# Side-chain changes in a nanobody designed against a PD(D/E)XK endonuclease domain-containing protein

The target was a PD(D/E)XK endonuclease domain-containing protein.

Target sequence: MSTYKVGRSGEHLAAYFLLQYFDEIFEPNPTARYDFLVMKDDIPYKIQVKTSESTYHHRNKELVRWDIKKRVNRIKKDYNENEVDIFAFCYLPYDQIEFQPNRNLTATWQKELDYIKEVNPRKSLERSITIINALKENDI

Starting nanobody, numbered sequentially along the chain: QVQLQESGGGLVQPGGSLRLSCAASGDIFDAVYEGWYRQSPGKQRELVATIDEGGNTFHVYSVKGRFTISRENAKNAWYLQMNSLKPEDTGVYYCHAGFPGNRHSWGQGTQVTVSS

Predicted starting complex, target first:
């Protein structure tokens, strides 16, 4: 599958779960630093989808990896907290997605394949939203 | 209904350590995450740390590196190890469990006082 189709497939899977929770979903223009703007009770959240369709082996474990950084002039750069609120990590072969808040993430997000099999996308989304909301309330 | 009970709070000198425990009565199987909040005098309750069944943790910046949340699946219990305590950490600490549909269960709170 082409890189474009892989990315779009992950975005559609993420949108499926996002629509079950959020009131509205918008796709920004192609230059935006996120894939979706979603609204709940007039509160906006910026969602970035990262999609993988392959695994690799390391120390007898089968792993899925997602690069969180964006590419700028062939150099990877981190997403700052203002550019993305929540990442959606999609593994297409299992039609699985795990949402994570953009807080305390490494530059490369990795999970064992066995972990991915058991992820509950709705639970991960609700956890992510709760953390993001609580951090917005903590700000002075 | 799920009921939560904290233990392990108390009075400690700056630089000291405490370990908070939360025990859940009832089934927390469908919980979205478990966590700890705190409320300092004159302030709103704030998130401190969370953990989910997959072991994903989150700690707010003010406690990162000093506090560690952990979970004991077999005992319906989770913990907050609090090291290098500061007077600013003084407050009432609540254990918390979040459930689908934005439902929440809270403990009664345990006092932590860091006093020089």

All structures and binding effects described here were predicted by computation, not measured.

## 1. Threonine 50 to asparagine

Changing threonine 50 to asparagine in CDR2 gave a large predicted gain over the starting design. Thr50 had only grazed the target's helical residues Arg127 and Ile131, whereas Asn50 packed against both and hydrogen-bonded to Arg127. The longer reach of the amide probably made this bond possible.

Elsewhere, binder Asn56 gained packing against target Trp109, although binder Asp52 approached the like-charged target Glu98 and binder Lys64 lost its hydrogen bond to target Asn104. This design became the reference, the basis for further changes and comparisons.

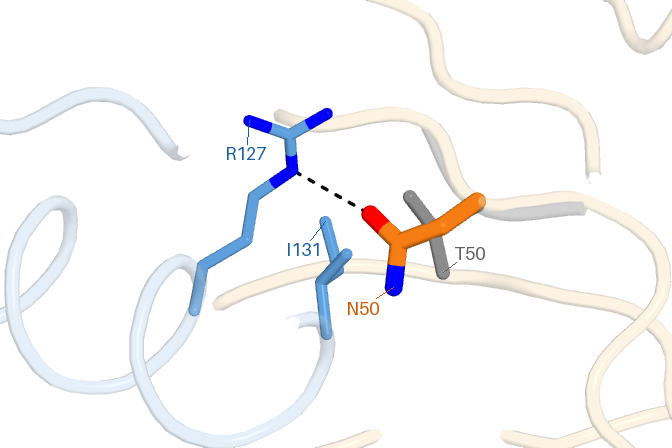
Threonine 50 to asparagine beside target Arg127 and Ile131, with the old side chain gray, the new one orange and target residues blue. Each close-up shows one of several predicted models, with close polar atoms joined by dashes; only those that persist from model to model count as bonds in the text.

## 2. Isoleucine 51 to valine

The isoleucine 51 to valine design was predicted to associate far less readily than the reference. Ile51, in CDR2, had made only marginal contact with target Arg127, yet the variant could not be placed reliably on the target. The contacts did not explain this, though Ile51 may have supported the loop from within. The change was discarded.

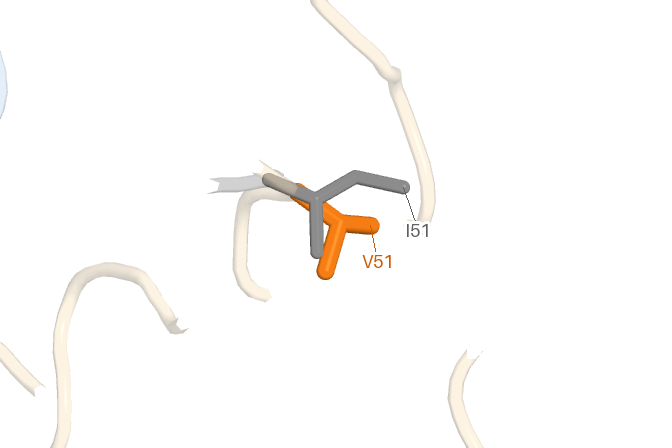
Isoleucine 51 to valine, with no target residue near enough to draw.

## 3. Phenylalanine 58 to isoleucine

With phenylalanine 58 changed to isoleucine in CDR2, the nanobody was expected to bind more strongly than the reference. The ring had rested against target Arg103, Asn104, Ile131 and Leu135. Ile58 kept Arg103 and Ile131 and added Pro101, suggesting that a smaller, branched hydrophobic group suited this patch.

Binder Tyr61 also settled against target Arg103, while binder Val32 and Leu47 lost their packing with target Arg127 and Ile131, respectively. The design became the reference.

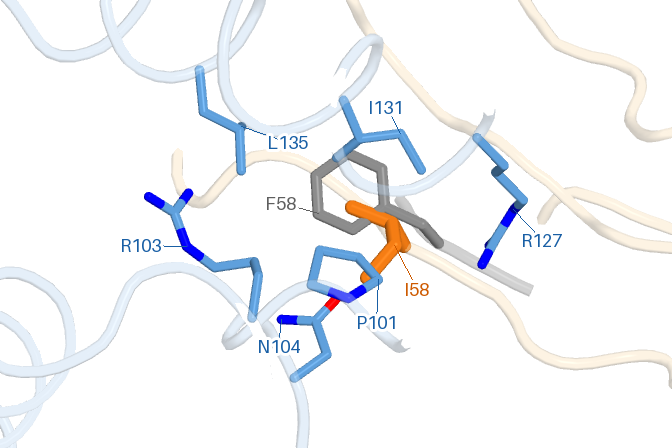
Phenylalanine 58 to isoleucine among target Pro101, Arg103, Asn104, Ile131 and Leu135.

## 4. Tyrosine 33 to alanine, proline 100 to leucine and asparagine 102 to glycine

When tyrosine 33 to alanine in CDR1 was introduced with proline 100 to leucine and asparagine 102 to glycine in CDR3, modelled binding tightened. Ala33 still packed against target Arg127 but gave up the tyrosine's packing and hydrogen bond with Thr130. Leu100 lay against target Lys123, which the proline had only brushed, and position 102 remained peripheral. Binder Val32 gained packing with target Glu126.

Leucine may have suited the lysine's aliphatic stem, but no single change could be credited. All three were carried forward.

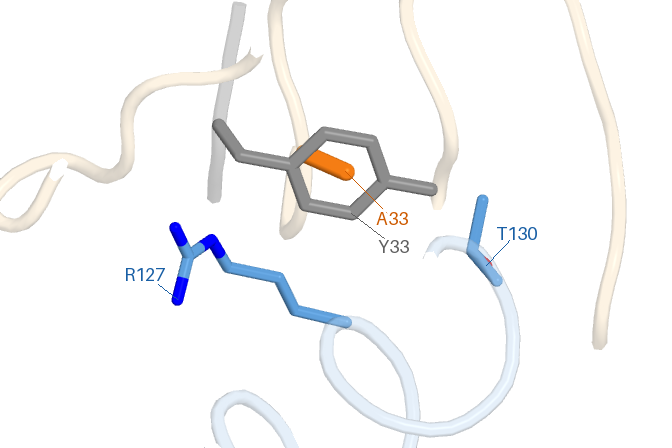
Tyrosine 33 to alanine beside target Arg127 and Thr130.

## 5. Glycine 98 to glutamate

For glycine 98 to glutamate in CDR3, the computed verdict was a gain. The glycine had made no consistent target contact, whereas the glutamate packed against target Thr130 and hydrogen-bonded to it. The backbones of binder Ala31 and Gly102 also gained hydrogen bonds to target Lys123 and Glu126, respectively.

These additions apparently outweighed the new carboxylate's proximity to the acidic Glu126 and some lost packing by binder Val32, Tyr37 and Leu47. The design became the reference.

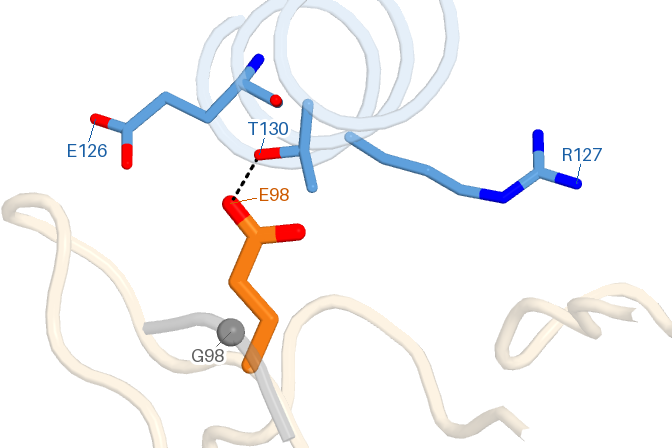
Glycine 98 to glutamate beside target Glu126, Arg127 and Thr130.

## 6. Glycine 101 to leucine

The glycine 101 to leucine design was predicted to associate about as readily as the reference. This CDR3 position hydrogen-bonded to target Glu126 through the backbone, an interaction that leucine preserved. New packing between binder Leu100 and target Glu126 brought no evident benefit, and glycine was retained.

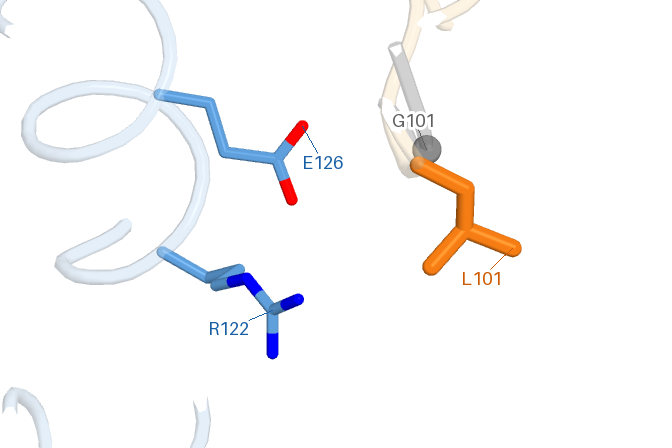
Glycine 101 to leucine beside target Arg122 and Glu126.

## 7. Glycine 101 to threonine

Carrying glycine 101 to threonine, the nanobody was expected to be a far weaker binder than the reference. No dependable bound arrangement emerged, so the fate of the backbone hydrogen bond to target Glu126 was unknown. Size alone was an unlikely cause, since leucine had been tolerated. The reference stood.

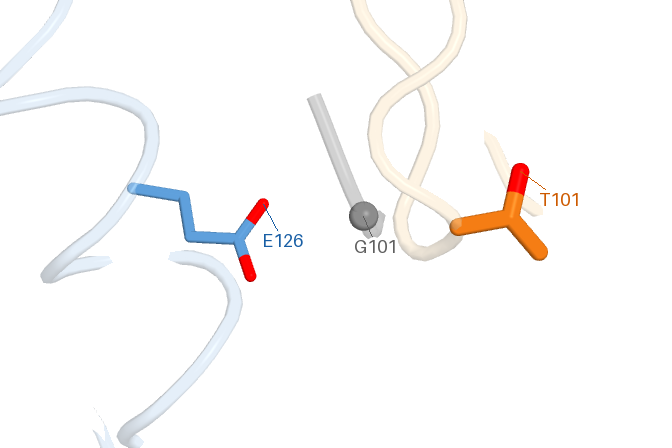
Glycine 101 to threonine, overlaid on the reference pose beside target Glu126.

## 8. Phenylalanine 29 to aspartate

When phenylalanine 29 was changed to aspartate in CDR1, predicted binding held roughly steady. Phe29 had scarcely reached target Lys123, and Asp29 formed a backbone hydrogen bond with it. The new charge formed no salt bridge, which may explain the lack of benefit. The change was not kept.

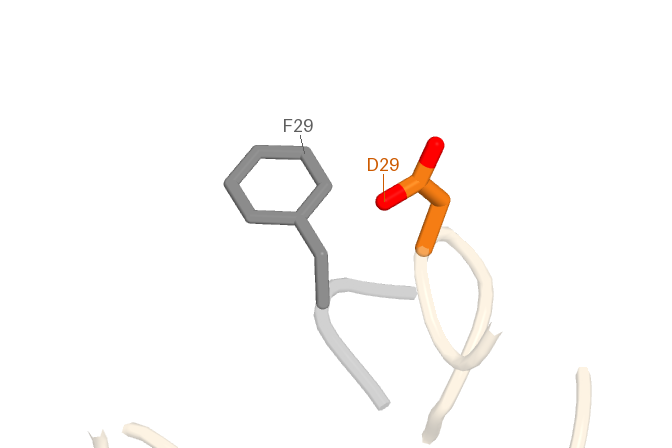
Phenylalanine 29 to aspartate, with no target residue close enough to show.

## 9. Glycine 101 to isoleucine

Changing glycine 101 to isoleucine was computed to be about neutral. The backbone hydrogen bond to target Glu126 persisted, as it had with leucine. Because isoleucine shares threonine's β-branching, branching alone could not account for the threonine result, which the contacts left unexplained. Gly101 remained.

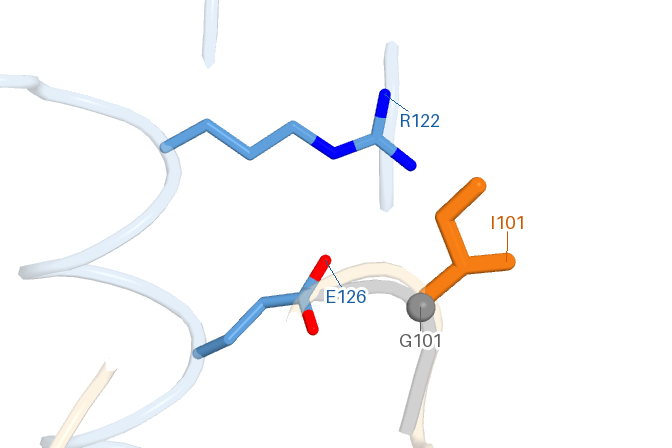
Glycine 101 to isoleucine beside target Arg122 and Glu126.

## 10. Asparagine 56 to tryptophan

The asparagine 56 to tryptophan design was predicted to associate less readily than the reference. Asn56, in CDR2, had hydrogen-bonded to target Lys111 and Tyr115 and packed against Gln100 and Trp109. Tryptophan kept only the Trp109 packing and a backbone hydrogen bond to target Arg127, and binder Ala31 lost its bond to target Lys123. The bulky indole seemed a poor substitute for a compact amide among polar partners, and the change was dropped.

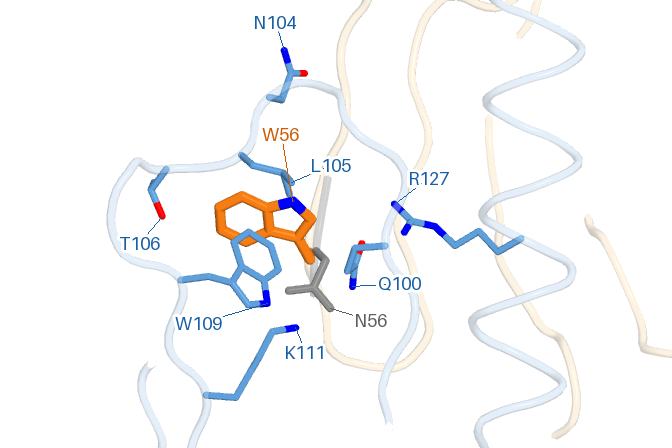
Asparagine 56 to tryptophan among target Gln100, Trp109, Lys111 and Arg127.

## 11. Alanine 31 to valine, alanine 33 to phenylalanine and leucine 100 to serine

Carrying alanine 31 to valine, alanine 33 to phenylalanine and leucine 100 to serine, the nanobody was expected to bind far more weakly. In the reference, Ala31 had made a backbone hydrogen bond to target Lys123, Ala33 had rested against Arg127, and Leu100 had lain along Arg122 and Lys123.

The variant's position on the target was uncertain. Crowding in CDR1 or lost CDR3 packing could have contributed, but the effects could not be separated. None of the changes was kept.

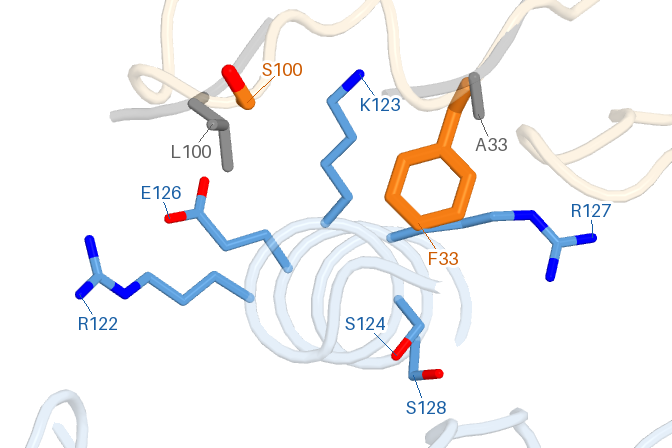
Leucine 100 to serine and alanine 33 to phenylalanine, overlaid on the reference pose near target Arg122, Lys123, Glu126 and Arg127.

## 12. Phenylalanine 99 to tyrosine

Introducing phenylalanine 99 to tyrosine in CDR3 left modelled binding essentially unchanged. Both rings merely skirted target Glu126, and the added hydroxyl found no partner on the target. Binder Leu100 again gained packing with that glutamate to no clear effect, and the reference was retained.

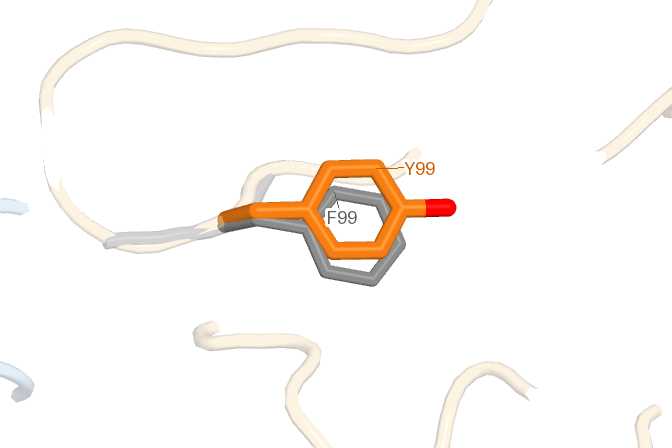
Phenylalanine 99 to tyrosine, with no target residue near enough to appear.

## 13. Asparagine 56 to serine, isoleucine 58 to aspartate and leucine 100 to glycine

Together, asparagine 56 to serine, isoleucine 58 to aspartate and leucine 100 to glycine gave a large predicted loss, and no reliable complex was obtained. Serine may have been too short to bridge target Lys111 and Tyr115, aspartate was probably ill suited to target Pro101 and Ile131, and glycine lacked a side chain to lay against target Arg122 and Lys123. Their individual shares were unknown, and all were discarded.

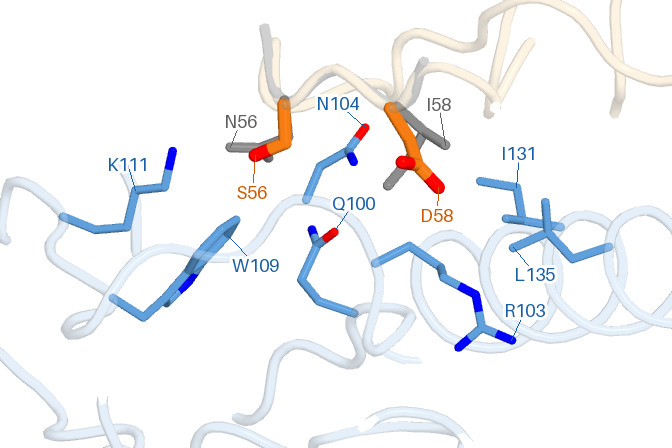
Asparagine 56 to serine and isoleucine 58 to aspartate, overlaid on the reference pose near target Gln100, Arg103, Trp109, Lys111 and Ile131.

## 14. Asparagine 50 to aspartate

The asparagine 50 to aspartate design was predicted to associate about as readily as the reference. The hydrogen bond to target Arg127 became a salt bridge, packing against target Ile131 persisted, and binder Leu47 regained contact with that isoleucine. The cost of desolvating a carboxylate may have offset the attraction, particularly as binder Asp52 already paired with the same arginine. Asn50 was retained.

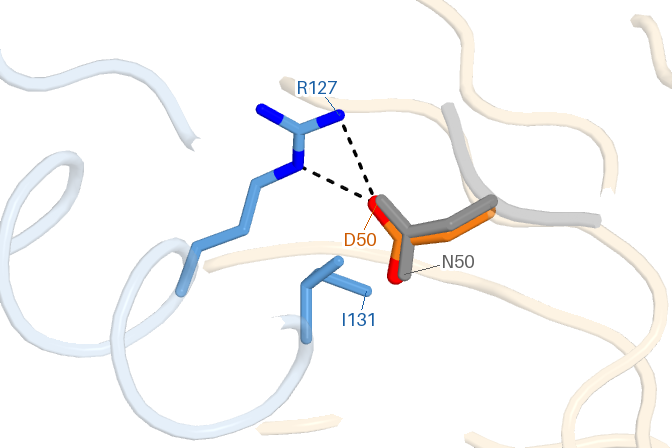
Asparagine 50 to aspartate beside target Arg127 and Ile131.

## 15. Glycine 54 to aspartate

With glycine 54 changed to aspartate in CDR2, the nanobody was expected to be a much weaker binder. Gly54 had only lightly touched target Lys111 and Tyr115, and the variant could not be positioned with confidence. The loop may have needed glycine's flexibility, or the nearby target Glu98 may have repelled the new charge, but the contacts established neither. The change was not adopted.

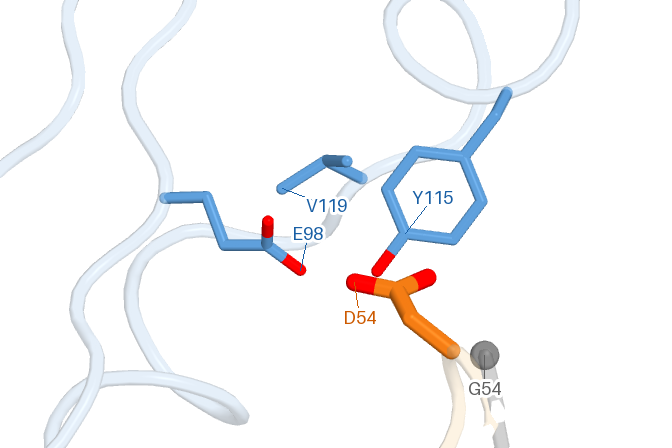
Glycine 54 to aspartate, overlaid on the reference pose near target Glu98, Tyr115 and Val119.

## The final design and the target's preferences

Design 5 was the best overall, with a confidently modelled interface and far better predicted binding than the start. It combined threonine 50 to asparagine, phenylalanine 58 to isoleucine, tyrosine 33 to alanine, proline 100 to leucine, asparagine 102 to glycine and glycine 98 to glutamate.

Final sequence: QVQLQESGGGLVQPGGSLRLSCAASGDIFDAVAEGWYRQSPGKQRELVANIDEGGNTIHVYSVKGRFTISRENAKNAWYLQMNSLKPEDTGVYYCHAEFLGGRHSWGQGTQVTVSS

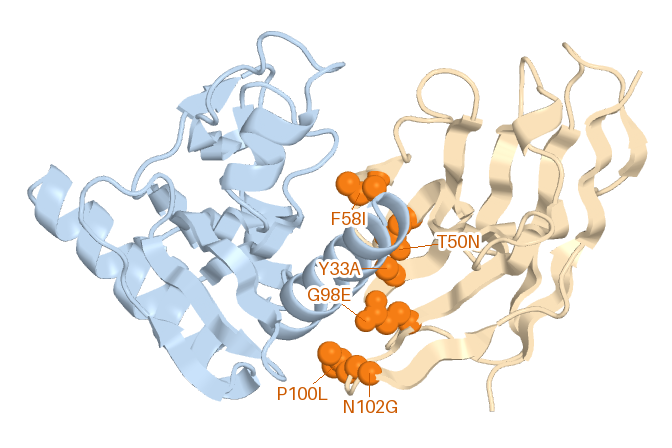
The final complex, with the target pale blue, the binder pale orange and side chains that differ from the start as orange spheres.

The predictions favored an interface centered on CDR2 and the target helix bearing Arg127. Binder position 50 suited asparagine or aspartate, either of which could bond to that arginine alongside Asp52. Position 56 suited a compact amide reaching target Lys111 and Tyr115, and position 58 an aliphatic group against target Pro101, Arg103 and Ile131. In CDR3, they favored glutamate at position 98, reaching target Thr130. Binder Ala33, Leu100 and Gly102 were supported only as a set.

They disfavored valine at binder position 51, aspartate at 54, tryptophan at 56 and threonine at 101, as well as both combinations that shortened Leu100. The changes tried at peripheral positions 29 and 99 offered no advantage, but sparse contact did not make a residue safe to alter: the predictions favored leaving Ile51 and Gly54 intact.